# Shaping a nanobody interface against a ferredoxin

The target is a ferredoxin from the Bacteroidota/Chlorobiota group. Ferredoxins are small iron–sulfur proteins that carry electrons.

Target sequence: MAYIVAEPCVGCTFTDCVEVCPVDCFYVGPNFIVIHPDECIDCNACVPVCPVEAIYPEDELPEKWAHYAEWNAYLAPRWQALGHNLIEKRPESPPATDLSCAERPRSETDILTWEDDVQDEPGT

Starting nanobody: QLQLVESGGGLVQAGGSMRLSCAASGSIIDDAMGWHRQAPGKQRELVAAISDKTTYYDDSVKGRFTISRDNTKNTVYLQMNSLKVEDTAVYYCARHEKHKGGWKYWGQGTQVTVSS

The site consists mostly of loops. Here the target offers nonpolar surface at P22, V23, I41, C43 and A45, alongside the acidic residues E19, D24, D38 and E39. Numbering runs sequentially along each chain and follows no antibody scheme.

All structures and changes in binding come from computation, with none measured in an experiment. Each candidate is made from the incumbent, the best design so far, and compared with it.

## 1. Y56V

With Y56V in CDR2, the modelled interface improves greatly. The tyrosine rests against target C43, whereas valine touches both C43 and P22. A compact, branched side chain seems to fit this nonpolar patch better than a long aromatic one. This candidate becomes the incumbent.

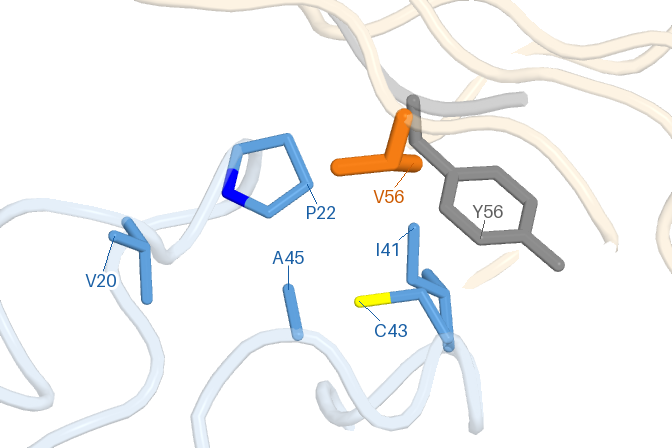
Y56V, with the old side chain in gray, the new one in orange, and target V20, P22, I41, C43 and A45 in blue. These views use one predicted model apiece and draw its polar contacts as dashes; the discussion ignores those that don't recur across predictions.

## 2. S51T

The CDR2 substitution S51T is predicted to impair binding severely. Serine lies against target P22 and hydrogen-bonds to its backbone; threonine keeps the contact but loses the bond. Binder K53 also loses hydrogen bonds to the backbone of target V18 and I87, and its contact with E19. One extra methyl group apparently disturbs the seating of the loop, so serine stays.

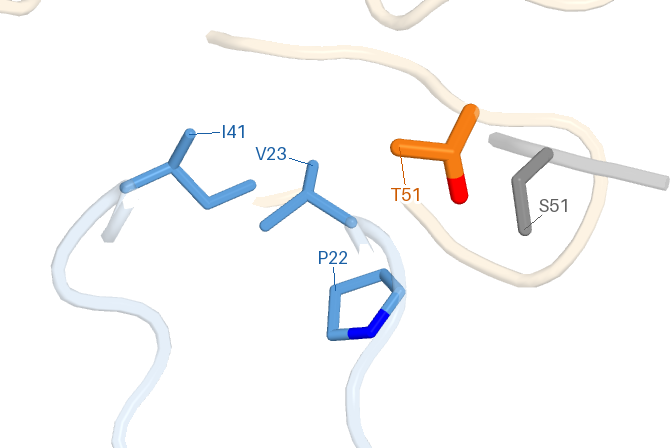
S51T beside target P22, V23 and I41.

## 3. K104D

Predicted affinity rises with K104D in CDR3. Neither lysine nor aspartate touches the target steadily, so the contacts do not explain why this charge reversal helps. The substitution is carried forward with Y56V.

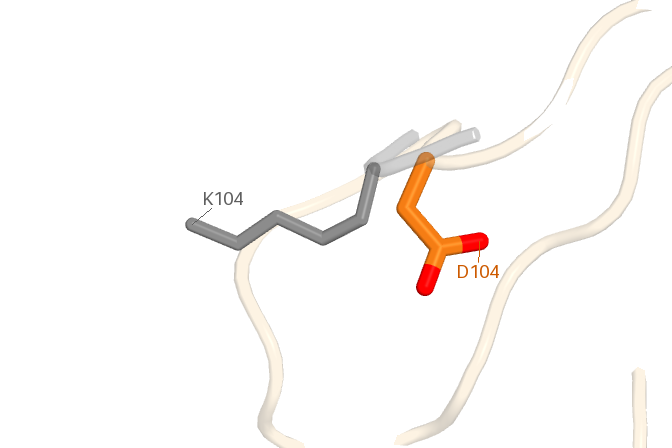
K104D, with no target residue near enough to be drawn.

## 4. G101H

G101H in CDR3 leaves the ranking about level. Glycine only grazes target D38 and E39, while histidine meets D38 and hydrogen-bonds to its backbone. Binder H99 trades target N85 for E39, and binder L46 and K53 lose touch with target I41 and E19, respectively. Gains and losses may cancel, and the incumbent stands.

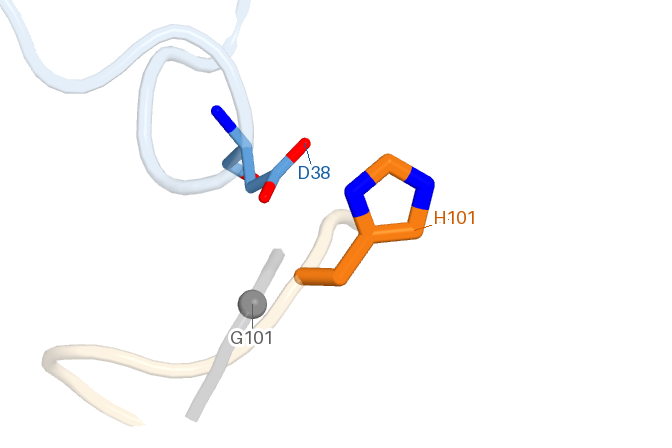
G101H next to target D38.

## 5. V56L

The V56L candidate is far less likely to bind, by the model. Valine sits against target P22 and C43, but with leucine the nanobody cannot be placed reliably. Both side chains are hydrophobic, which suggests that shape matters here and that leucine reaches too far. Valine is retained.

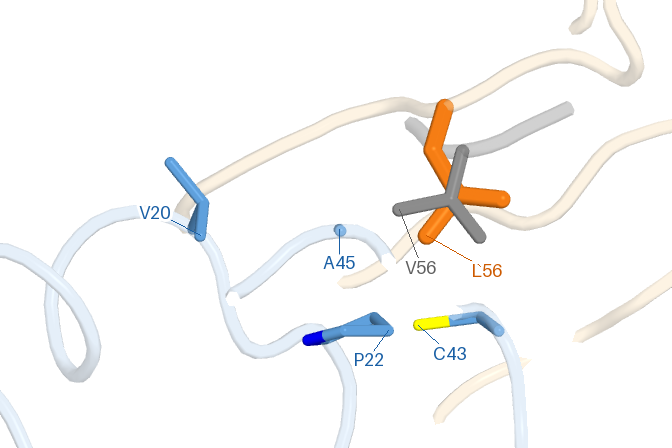
V56L among target V20, P22, C43 and A45.

## 6. A32V/G101H

Pairing A32V in CDR1 with G101H in CDR3 gives a candidate that ranks higher. Where alanine scarcely reaches target P22 and V23, valine settles against V23, and histidine again bonds to the backbone of target D38. Binder H99 gains contacts with target D24 and E39, while binder H96 lets go of target E39 and binder L46 of target I41.

Since G101H alone is neutral, the gain probably comes from the added nonpolar bulk of V32, although valine is not tested here without the histidine. Both substitutions enter the incumbent.

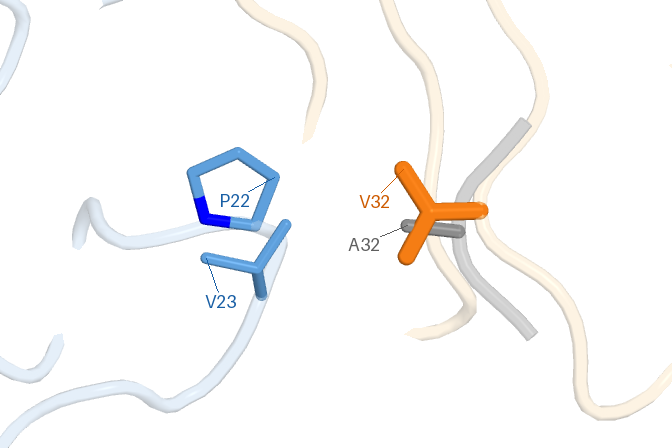
A32V facing target P22 and V23.

## 7. H101A

Predicted affinity hardly moves with H101A. The hydrogen bond to the backbone of target D38 gives way to a simple contact with that residue. As in candidate 4, the bond seems to add little overall. The incumbent keeps H101.

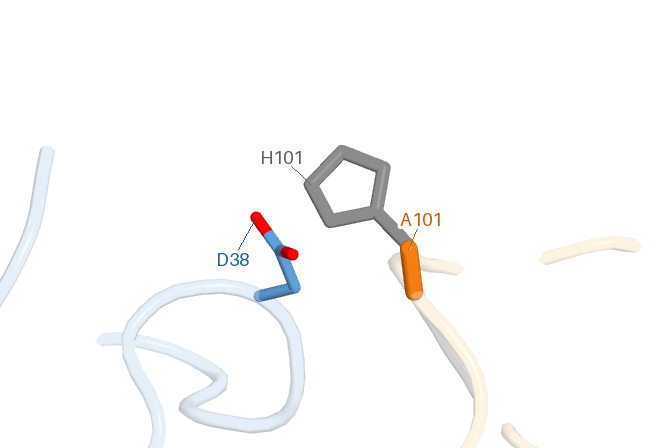
H101A alongside target D38.

## 8. G102A

The modelled interface deteriorates with G102A in CDR3. Glycine is only marginally in contact with target D38, and alanine forms a backbone-to-backbone hydrogen bond with it. However, binder H101 loses its own bond to target D38, and binder H96 comes off target I41. Glycine may permit a loop conformation that alanine restricts, and it stays.

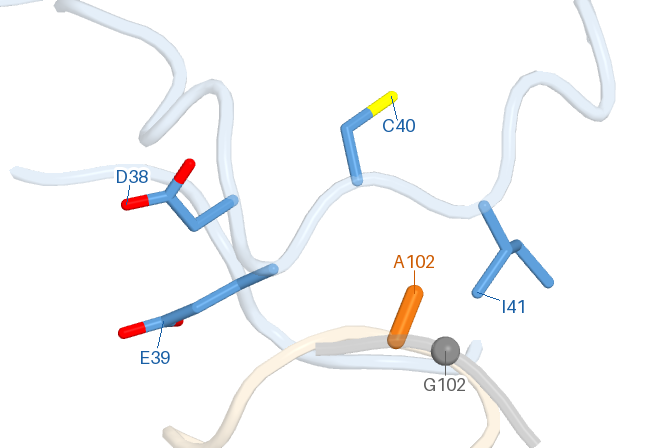
G102A near target D38, E39, C40 and I41.

## 9. S51R/K100E

Together, S51R in CDR2 and K100E in CDR3 rank far lower. No dependable bound arrangement emerges, so the new contacts are unknown. In the incumbent, S51 bonds to the backbone of target P22, while binder K100 just brushes target D38 and E39. Arginine could crowd the first spot and glutamate could be repelled at the second, but their effects cannot be separated. Neither is kept.

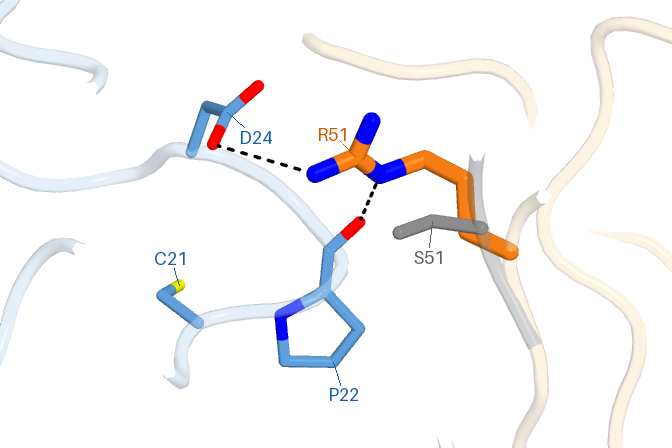
S51R with target C21, P22 and D24.

## 10. W103S

Predicted affinity falls steeply with W103S in CDR3. Tryptophan leans on target I41, whereas serine makes no lasting contact. Binder H96 also loses target V23, and binder H101 its bond to target D38, although binder V32 gains target P22. The large ring probably both covers nonpolar surface and supports the loop. Tryptophan remains.

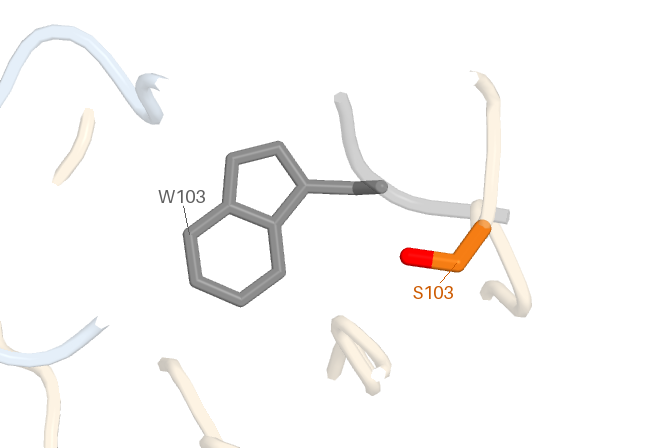
W103S, with the old binder laid onto the new pose and no target residue close enough to be drawn.

## 11. V56G

V56G is predicted to impair binding. In the current incumbent, valine touches target P22, C43 and A45; glycine holds none of them, and binder K53 loses a hydrogen bond to the backbone of target C21. Taken with tyrosine and leucine, this suggests a narrow size preference: enough side chain to fill the patch without overfilling it. V56 is kept.

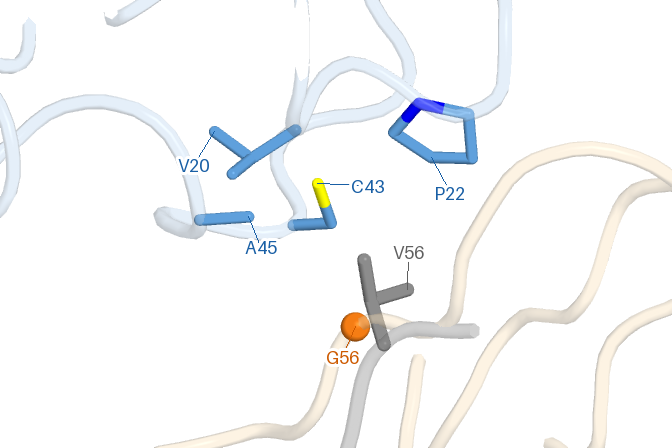
V56G opposite target V20, P22, C43 and A45.

## 12. T54A

The candidate carrying T54A in CDR2 ranks about the same as the incumbent. Both residues rest on target P22, so threonine's hydroxyl and extra methyl appear dispensable. With no clear gain, the substitution is not adopted.

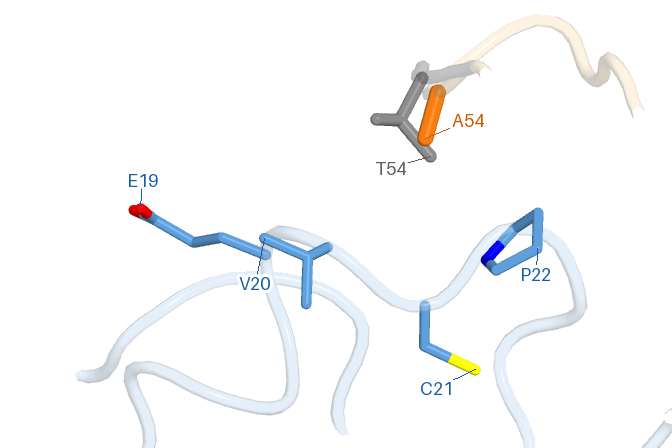
T54A beside target E19, V20, C21 and P22.

## 13. H96F/K100E

With H96F/K100E, both in CDR3, the modelled interface deteriorates sharply. Phenylalanine keeps histidine's contacts with target V23 and I41 and adds E39, while glutamate loses lysine's faint contact with target D38 and E39. Binder L46 gains target I41, and binder K98 exchanges packing against target V23 for hydrogen bonds to the backbone of V23 and D24.

In CDR2, however, S51 loses its bond to target P22, and binder K53 its contact with target E19. A shifted pose or repulsion between acids may outweigh the new contacts, and neither substitution can be blamed alone. The incumbent is unchanged.

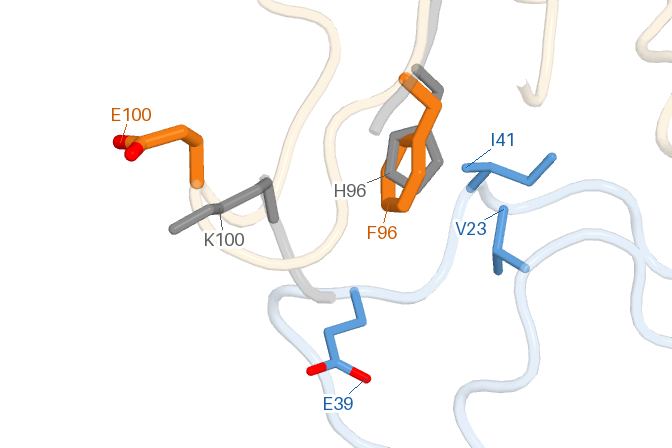
H96F/K100E with target V23, E39 and I41.

## 14. K98D

By the model, K98D in CDR3 makes the nanobody much less likely to bind. Lysine lies along target V23 and forms a salt bridge with target D24. Aspartate gives up both and puts a negative charge beside D24, and binder S51 loses its bond to target P22. Turning attraction into repulsion is the likely cause, and lysine stays.

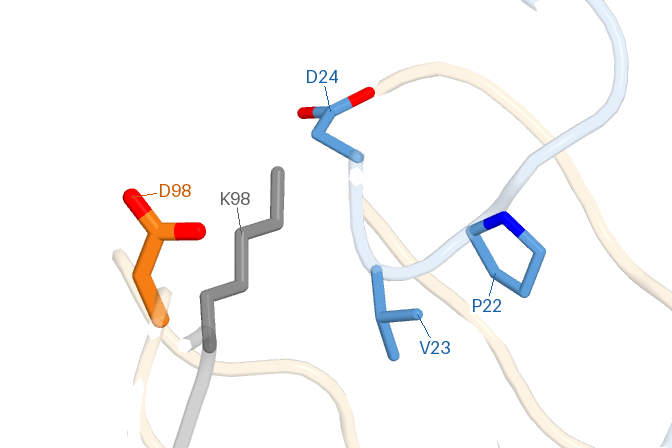
K98D near target P22, V23 and D24.

## 15. S51F

S51F brings a large fall in predicted affinity. Phenylalanine lacks the hydroxyl that serine can offer the backbone of target P22, and the complex no longer has a trustworthy modelled arrangement. Every candidate with a larger residue here ranks far lower, which points to a tight space suited to a small hydrogen-bond donor. S51 is retained.

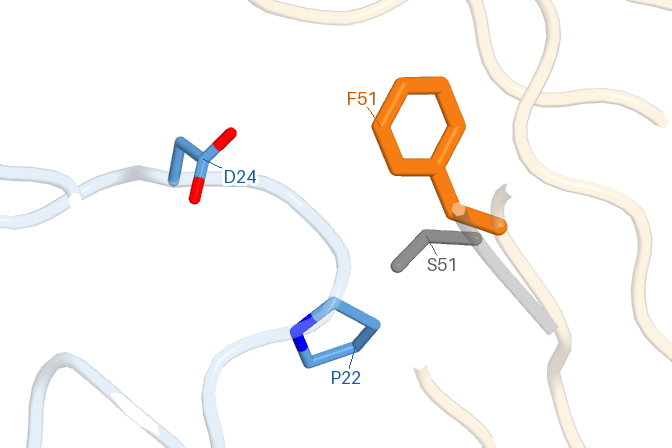
S51F next to target P22 and D24.

## 16. A49L

A49L in CDR2 is predicted to leave binding much as it is. Alanine is at the edge of contact with target I41. Leucine reaches target P22, but binder S51 loses its hydrogen bond there, perhaps offsetting the added packing. The incumbent holds.

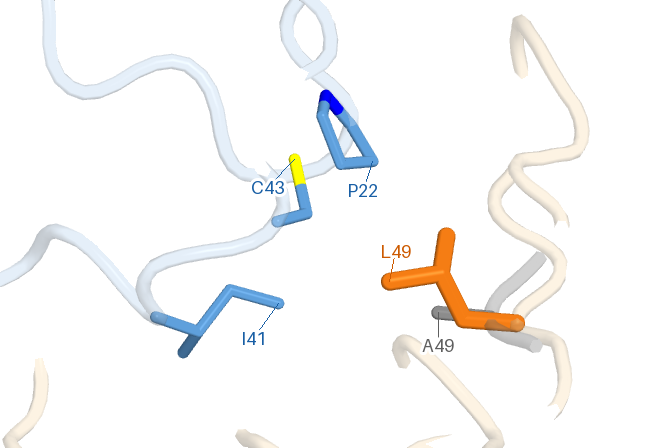
A49L among target P22, I41 and C43.

## 17. A49G

The ranking is essentially unchanged by A49G. Glycine gives up alanine's slight contact with target I41, which apparently contributes little. The position tolerates both a smaller and a larger residue, and alanine remains.

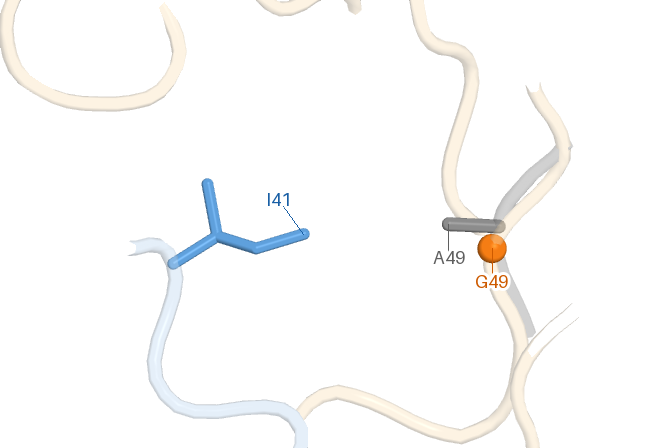
A49G beside target I41.

## The best design

Candidate 6 is the best overall. It carries A32V/Y56V/G101H/K104D, ranks far higher than the starting nanobody, and has a confidently predicted interface.

Final sequence: QLQLVESGGGLVQAGGSMRLSCAASGSIIDDVMGWHRQAPGKQRELVAAISDKTTVYDDSVKGRFTISRDNTKNTVYLQMNSLKVEDTAVYYCARHEKHKHGWDYWGQGTQVTVSS

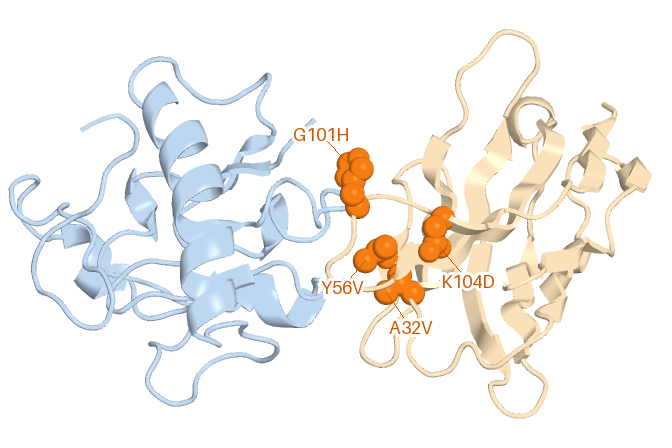
The whole final complex, with the target in pale blue, the binder in pale orange, and side chains that differ from the start as orange spheres.

## What this target wants from a binder

The predictions favor closely fitted nonpolar contacts. Valine at binder position 56 covers target P22, C43 and A45, and the large ring of binder W103 covers target I41. Valine at binder position 32 probably helps by meeting target V23, while binder H96 spans target V23 and I41.

Around this core, they favor a small hydroxyl at binder position 51 for the backbone of target P22, and positive charge facing target D24. Binder K98 and K53 both supply that charge. K53 also bonds to the backbone of target V18, C21 and I87, though it is never itself varied. Binder position 102 does better with glycine than alanine, and position 104 with aspartate than lysine, the latter for no evident structural reason. Binder positions 49, 54 and 101 tolerate the alternatives tried.

In the binder, the predictions argue against enlarging S51, moving away from valine's size at 56, stripping the ring from W103, placing an acid at 98, or combining H96F with K100E. An added contact is no assurance of higher predicted affinity, particularly when neighboring residues lose theirs.